# Mutating a nanobody against a BppU N-terminal domain-containing protein

The target is a bacterial BppU N-terminal domain-containing protein: MTRDIIDVQYPTLDHTESIANIGITKTTVTQANGITIADAFSNKNNSLFIVIENTATSSLLTVKAGDAYPNSMLGDIVIELPAGVSAIQLQDLSRFEKADGSIDLDFAEGFKGNIYAIAKWAGVREAA

The starting binder is a nanobody: QVQLQESGGGLVQAGGSLRLSCAASGYLSSFFAVGWYRQAPGKEREFVAAINVDGSTLYADSVKGRFTISRDNAKNTVYLQMNSLKPEDTAVYYCAALSLEDLTKAYWGQGTQVTVSS

Predicted complex (target, then binder):
Amino acid sequence: MTRDIIDVQYPTLDHTESIANIGITKTTVTQANGITIADAFSNKNNSLFIVIENTATSSLLTVKAGDAYPNSMLGDIVIELPAGVSAIQLQDLSRFEKADGSIDLDFAEGFKGNIYAIAKWAGVREAA
Amino acid sequence: QVQLQESGGGLVQAGGSLRLSCAASGYLSSFFAVGWYRQAPGKEREFVAAINVDGSTLYADSVKGRFTISRDNAKNTVYLQMNSLKPEDTAVYYCAALSLEDLTKAYWGQGTQVTVSS
């Protein structure tokens, strides 16, 4: 009924060999609930990645149409979730964004795994 | 440019153990995740285990408690320790890595055969 809510995380994902523990929090998906990503598009200068850890066979993710006319009239999109770790980058934000800035995700029956959302920085560690 | 090379496969009796190695040509810290997949003849490739850049691990239900994934950053190598092997574990095992530079890009090794005789 009510989707589980996750936040966008902003880990430092630079290309240096010194990246160790980046501190990402992962959410176990309760398939029947689905997921809401809160404030999914609040940082327009970064790429949003939806990372899926699928422990079962390949499955399906539905990204729900949002509230914004007219692009929301294009409807939901269904994306294949391969087994293992994968990432999804959405291209048409206005299609899926709800008025509160969130997006909703539904998982096909039988999905088992974890999800998190991250925004990929341009590698900036200001003046550090 | 990134290359992954699996080793450690072979023939083993049921109940036995094997350790697979996946050597990377670059630093392991350049991958968001490194994992193992397997494919038996006539079947789809299936996920086995993964280790993420933060050190967290992920296992398919069919191997939990029997297989352990680990990494050695100094050797740029990821290992899959396979214990209590069953004939059903017979497959070609592939190492795969997800690039930190582009999380949508994956690299695959060539595979190593594991055969578990009954």

Numbering is sequential along each chain, not by an antibody scheme. The target's site combines hydrophobic strand residues (Phe49, Val51, Val85, Tyr116, Ile118), loop residues such as Leu13 and Ile22, and the charged Lys26 and Glu53. The nanobody meets it with all three binding loops (CDRs) and some framework.

All structures here are predicted, and each effect reflects a computed interface score rather than a measurement. Each mutant is compared with the parent sequence, the best design up to that point. Mutations are always in the nanobody, and the residues they contact are the target's.

## Leu58Tyr + Leu100Val

Leu58 in CDR2 rests against target Glu53 and Thr55. Leu100 in CDR3 touches Leu13, and its backbone hydrogen-bonds to Lys120. Computed binding goes down sharply, with no reliable pose. Tyrosine may be too bulky at 58, but the two effects cannot be separated.

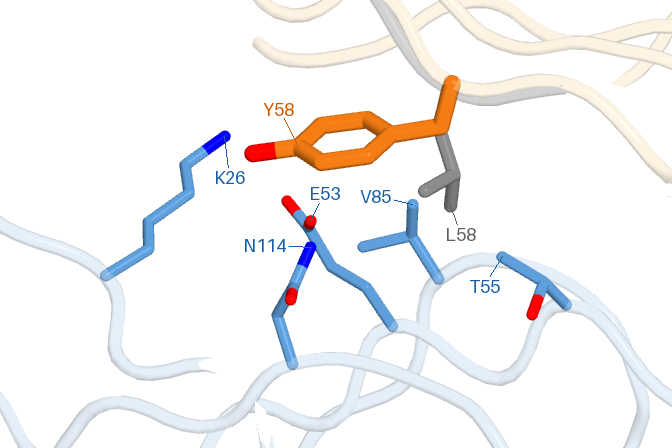
Leu58Tyr laid onto the parent's pose near target Glu53 and Thr55, with the old side chain gray, the new one orange and target residues blue. These views use one predicted model apiece and draw its polar contacts as dashes; a bond that most other predictions lack is treated as absent in the text.

## Val53Phe + Asp54Thr + Ser56Pro + Leu103Phe

In CDR2, Val53 touches target Ile19 and Ile22, Asp54 touches Ile22, and Ser56 hydrogen-bonds to Lys26. Leu103 in CDR3 lies against Phe49 and Ala87. The mutant is far inferior by the score and cannot be placed confidently. Proline removes a hydrogen-bonding hydroxyl, and the phenylalanines may crowd the site.

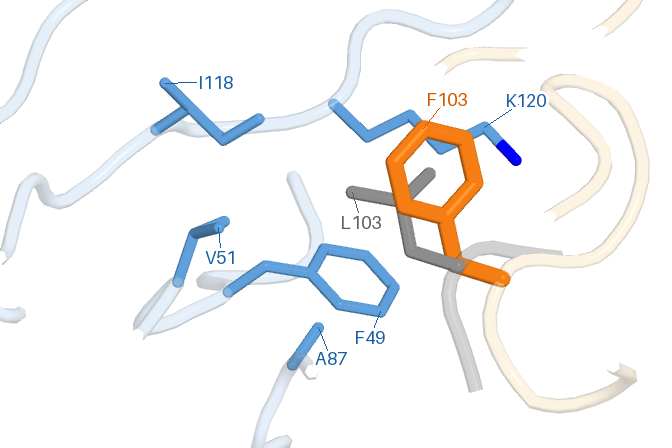
Leu103Phe laid onto the parent's pose near target Phe49 and Ala87.

## Asn52Arg + Tyr59Phe

In CDR2, Asn52 hydrogen-bonds to target Glu53, while Tyr59 grazes Thr55. The modelled interface improves, and this mutant becomes the parent sequence.

Arg52 forms a salt bridge with Glu53, hydrogen-bonds to Tyr116 and lies against Lys26 despite their like charges. Phe59 still only grazes Thr55. The nanobody's Tyr37 moves its hydrogen bond from the target backbone at Ala83 to Val85, and its Ser56 lets go of Lys26. The new charge pair is a plausible source of the gain, although neither mutation is tried alone.

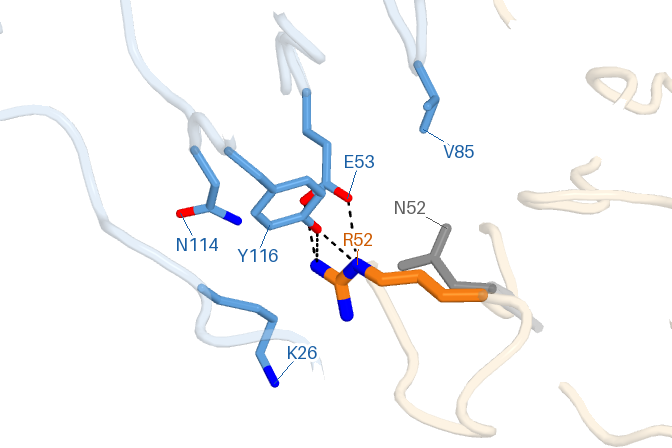
Asn52Arg with target Lys26, Glu53 and Tyr116.

## Asp54Ser + Thr104Ile

Asp54 now just brushes target Ile24, and Thr104 in CDR3 rests on Phe49. The pair is predicted to weaken binding greatly. Ile104 reaches both Phe49 and Ala87, but Ser54 has no lasting contact and the pose shifts. The nanobody's Val53 leaves Ile22, and its Asp61 loses a salt bridge to target Lys112. These losses may outweigh the added packing.

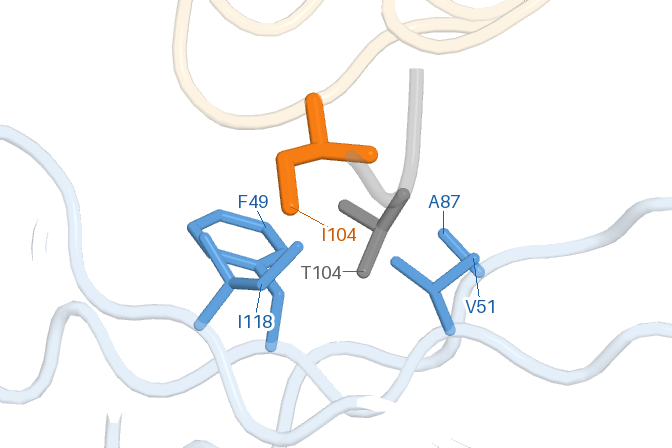
Thr104Ile near target Phe49 and Ala87, with the parent laid onto the new pose.

## Tyr27Leu + Leu103Pro

Tyr27 in CDR1 lies against target Glu17, and Leu103 against Phe49. The modelled interface deteriorates badly. Leu27 makes no stable contact, while Pro103 touches Phe49 and Ala87. The nanobody's Asp54 gains a salt bridge to Lys26, but its Arg52 loses the bond to Tyr116. These mixed changes do not readily explain so large a drop.

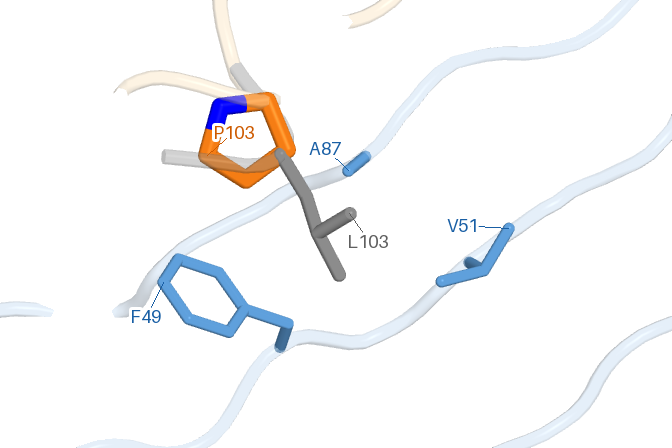
Leu103Pro with target Phe49, Val51 and Ala87.

## Arg52Tyr + Asp54Tyr

Arg52 engages target Glu53, Tyr116 and Lys26, whereas Asp54 skims Ile24. These mutations are expected to hurt severely, and no dependable pose emerges. Two neutral rings replace two charges, which probably suits the target's Lys26 and Glu53 poorly.

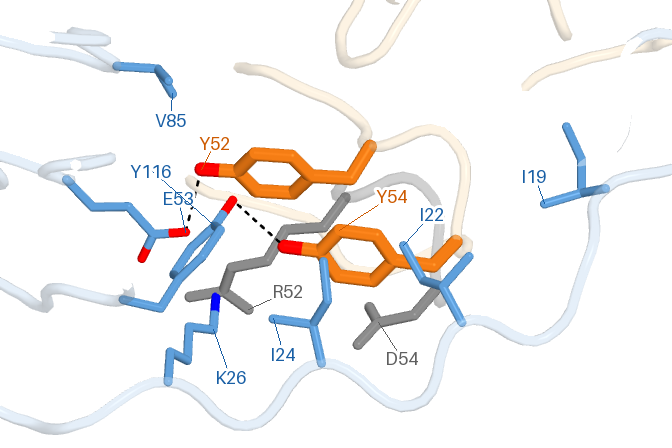
Arg52Tyr + Asp54Tyr near target Ile24, Lys26, Glu53 and Tyr116.

## Phe32Leu + Arg52Leu

Phe32 in CDR1 sits among target Ile24, Val51, Tyr116 and Ile118, and Arg52 pairs with Glu53. Computed binding goes down. Leu32 retains only Val51 and Tyr116, while Leu52 touches Glu53 without balancing its charge. The nanobody's Tyr37 and Asp61 also lose their polar links. The missing salt bridges may matter more than the hydrogen bonds gained at target Lys26 and His15.

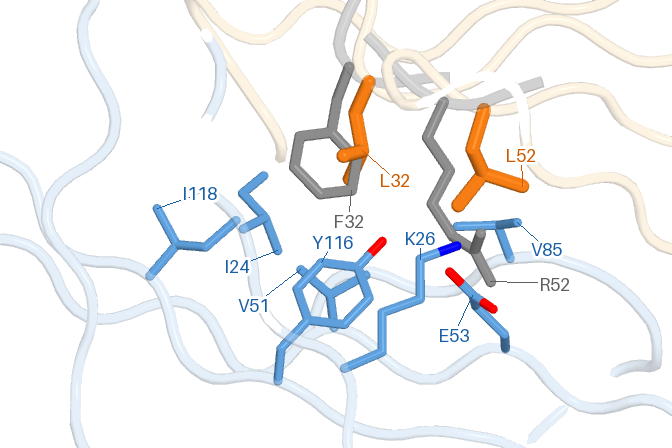
Phe32Leu + Arg52Leu with target Val51, Glu53, Tyr116 and Ile118.

## Asp54Thr + Leu58Phe + Leu98Glu + Leu103Asp

Asp54 grazes target Ile24, and Leu58 touches Glu53 and Thr55. In CDR3, Leu98 covers Val85 and Ser86, and Leu103 meets Phe49. By the score this mutant is greatly inferior, and its placement is uncertain. Putting carboxylates against a largely nonpolar surface is likely costly, since they must shed water to fit.

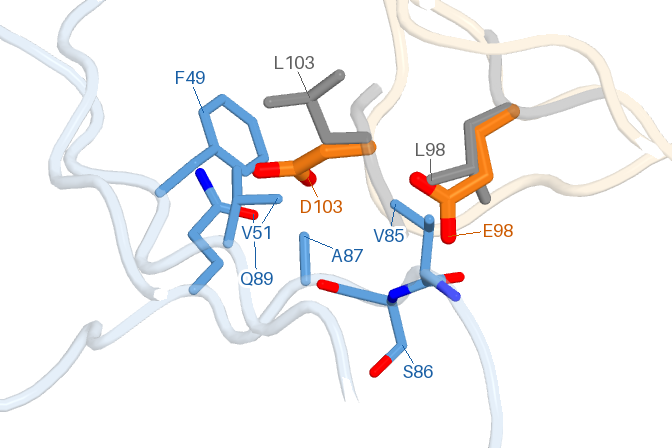
Leu98Glu + Leu103Asp laid onto the parent's pose near target Phe49, Val85 and Ser86.

## Ser56Gln + Leu103Asn

Ser56 has no regular partner in this parent, while Leu103 rests on target Phe49. The mutations are predicted to weaken binding. Gln56 only brushes Ile24 and Lys26, and Asn103 leaves Phe49 to graze Gln89. The pose shifts, breaking the salt bridge from the nanobody's Arg52 to Glu53. Losing a hydrophobic partner for Phe49 at 103 may encourage that movement.

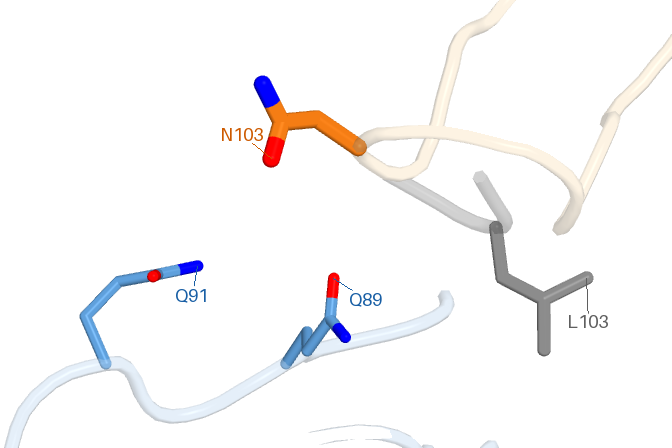
Leu103Asn near target Gln89 and Gln91, with the parent laid onto the new pose.

## Ser56Arg + Glu101Pro

Neither Ser56 nor Glu101, in CDR3, holds a stable contact. Computed binding falls steeply, leaving no trustworthy pose. Arginine could bring unwelcome positive charge near target Lys26, but the contacts offer no firm explanation.

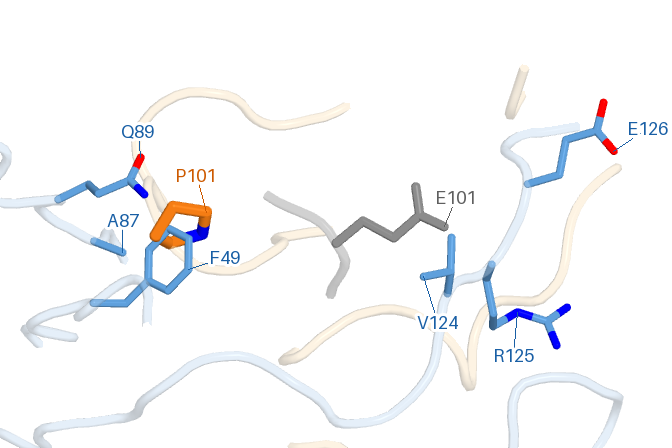
Glu101Pro laid onto the parent's pose near target Phe49, Arg125 and Glu126.

## Ala50Trp + Asp54Asn

Ala50 in CDR2 lightly touches target Val85, as Asp54 does Ile24. The modelled interface deteriorates markedly, and the pose is unresolved. Tryptophan may not fit where a methyl group sits, and asparagine removes a negative charge near Lys26.

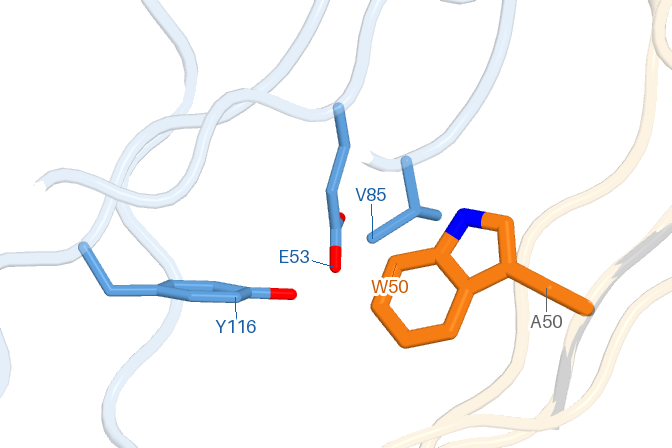
Ala50Trp laid onto the parent's pose near target Glu53, Val85 and Tyr116.

## Phe32Leu + Ala106Leu

Phe32 contacts target Ile24, Val51, Tyr116 and Ile118, while Ala106 in CDR3 has no steady partner. This combination is expected to hurt considerably. Leu32 keeps all but Ile118, Leu106 skims Val85, and the nanobody's Asp61 loses Lys112. Such modest changes leave the size of the drop unexplained.

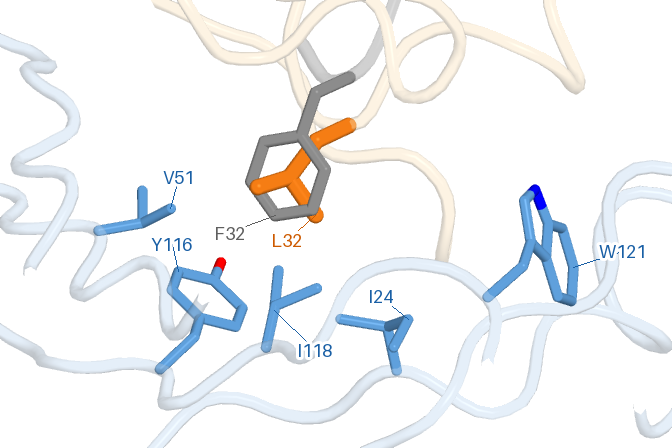
Phe32Leu with target Ile24, Val51, Tyr116 and Ile118.

## Phe32Leu + Leu100Val

Phe32 occupies the same hydrophobic patch, and Leu100 lies against target Leu13 and Trp121. Computed binding goes up, so both mutations enter the parent sequence.

Leu32 keeps only Val51, while Val100 touches Leu13 and His15 and makes a backbone hydrogen bond to Lys120. The nanobody's Ser29 gains a hydrogen bond to the Thr16 backbone and its Asp54 a salt bridge to Lys26, though its Arg52 releases Tyr116. Smaller side chains may let the loops settle closer. Both mutations appeared earlier in inferior mutants, so their value seems to depend on context.

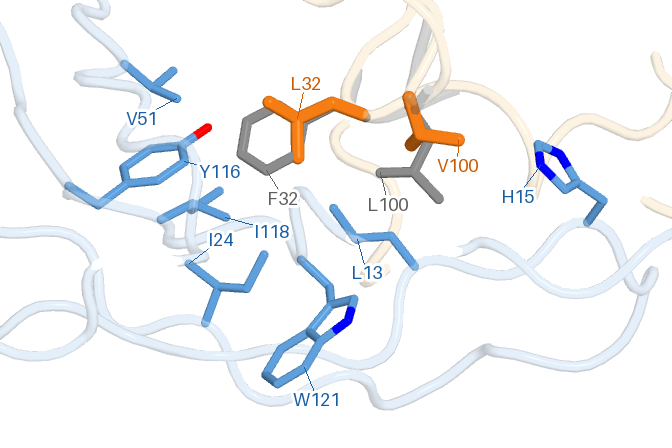
Phe32Leu + Leu100Val with target Leu13, His15 and Val51.

## Tyr27Lys + Asp54Thr + Gly55Phe + Val100Asn

Tyr27 touches target Glu17, Asp54 pairs with Lys26, and Val100 meets Leu13 and His15. Gly55 in CDR2 has no lasting contact. The mutant is far inferior by the score, with no credible pose. Removing a charge pair, a flexible glycine and a nonpolar partner for Leu13 could each contribute.

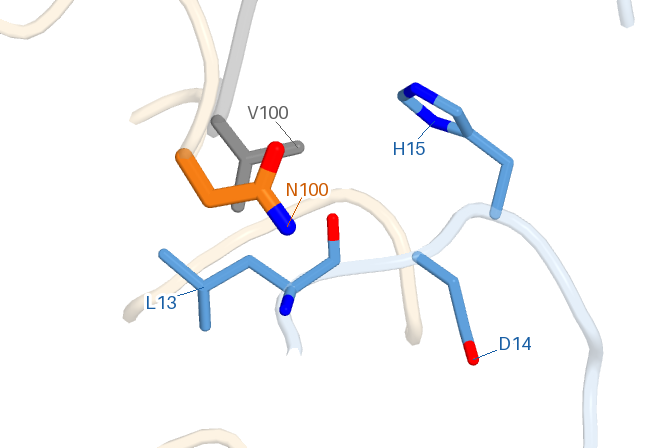
Val100Asn laid onto the parent's pose near target Leu13, Asp14 and His15.

## Ser30Arg + Ser99Pro + Glu101Pro + Ala106Thr

Ser30 in CDR1 brushes target Asp14 and His15. Glu101 touches His15 and makes a backbone hydrogen bond to Lys120, while Ser99 and Ala106 in CDR3 have no stable partners. Together the mutations are predicted to strengthen binding, and all four are carried forward.

Arg30 lies against Asp14, Pro101 grazes Phe49, and Pro99 and Thr106 make no regular contact. The backbone bonds to Lys120 disappear, but the nanobody's Leu32, Val53 and Thr104 gain packing on Tyr116, Leu13 and Ile88, respectively. The prolines may stiffen CDR3 in a useful shape, although Pro101 also appeared in an inferior mutant and no single mutation can be credited.

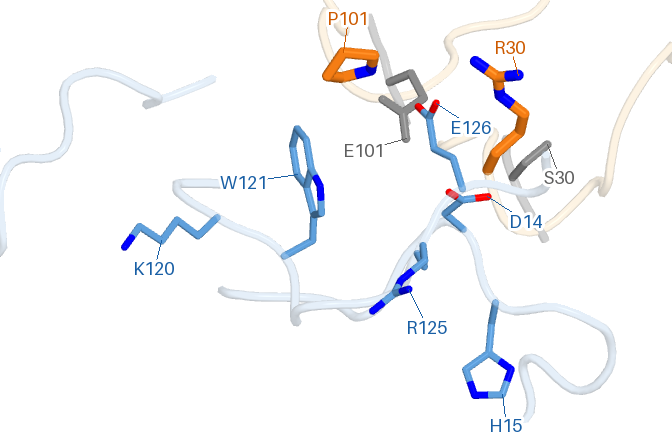
Ser30Arg + Glu101Pro with target Asp14, His15 and Lys120.

## Phe31Tyr + Ala33Tyr + Arg52Lys + Leu58Lys

In CDR1, Phe31 has no steady contact and Ala33 skims target Val85. Arg52 pairs with Glu53 beside Lys26, and Leu58 touches Glu53 and Thr55. The modelled interface deteriorates severely, and no pose is convincing. Keeping a positive charge at 52 does not suffice here, perhaps because Tyr33 crowds the site or Lys58 adds repulsion near Lys26.

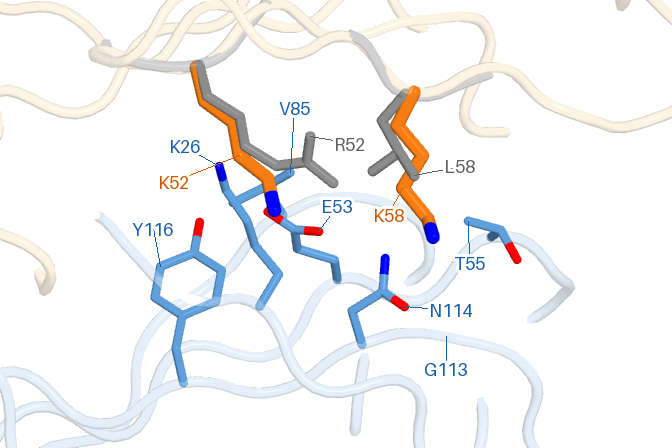
Arg52Lys + Leu58Lys laid onto the parent's pose near target Lys26, Glu53 and Thr55.

## Arg30Ser + Arg52Leu

Arg30 rests on target Asp14, and Arg52 forms its salt bridge with Glu53. Computed binding goes down substantially. Ser30 hydrogen-bonds to His15, Leu52 touches Glu53 and Val85, and the nanobody's Leu32 loses Tyr116 and Ile118. As in the earlier Arg52Leu mutant, nonpolar contact seems a poor substitute for the charge pair.

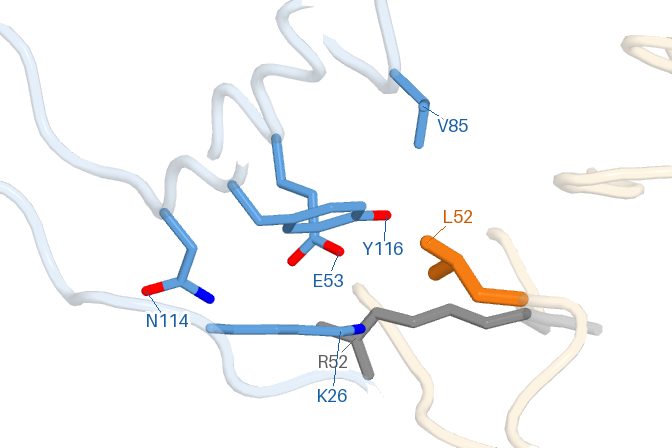
Arg52Leu with target Lys26, Glu53 and Val85.

## What the target wants from a binder

The best design carries Ser30Arg + Phe32Leu + Asn52Arg + Tyr59Phe + Ser99Pro + Leu100Val + Glu101Pro + Ala106Thr: QVQLQESGGGLVQAGGSLRLSCAASGYLSRFLAVGWYRQAPGKEREFVAAIRVDGSTLFADSVKGRFTISRDNAKNTVYLQMNSLKPEDTAVYYCAALPVPDLTKTYWGQGTQVTVSS

It is far superior to the start by the score, and its interface is predicted with confidence.

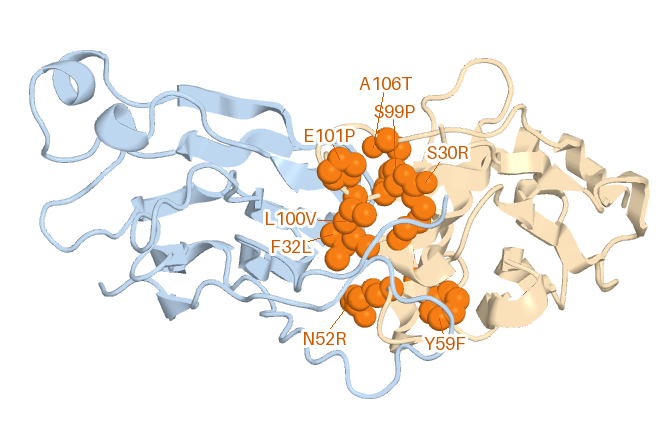
The final complex, with the target pale blue, the nanobody pale orange and side chains that differ from the start as orange spheres.

The predictions favor complementary charges in CDR2: Arg52 for target Glu53, and Asp54, supported by Ser56, for target Lys26. Every mutant that replaces Arg52 or Asp54 is inferior, though always alongside other mutations.

Around those charges they favor medium-sized hydrophobic side chains. The nanobody's Leu32 covers target Val51, Tyr116 and Ile118, its Val53 and Val100 meet Leu13, its Leu58 meets Glu53 and Thr55, its Leu98 covers Val85, and its Leu103 and Thr104 rest on Phe49. The nanobody's Ser29 and Arg30 engage the target loop at Asp14 and His15, while framework Tyr37 and Phe47 hold the stretch from Ala83 to Val85.

The same predictions argue, tentatively because mutations come in groups, against new aromatic bulk at nanobody positions 33, 50, 52 to 55 and 58, against polar or charged side chains at 98, 100 and 103, and against extra positive charge at 56 or 58.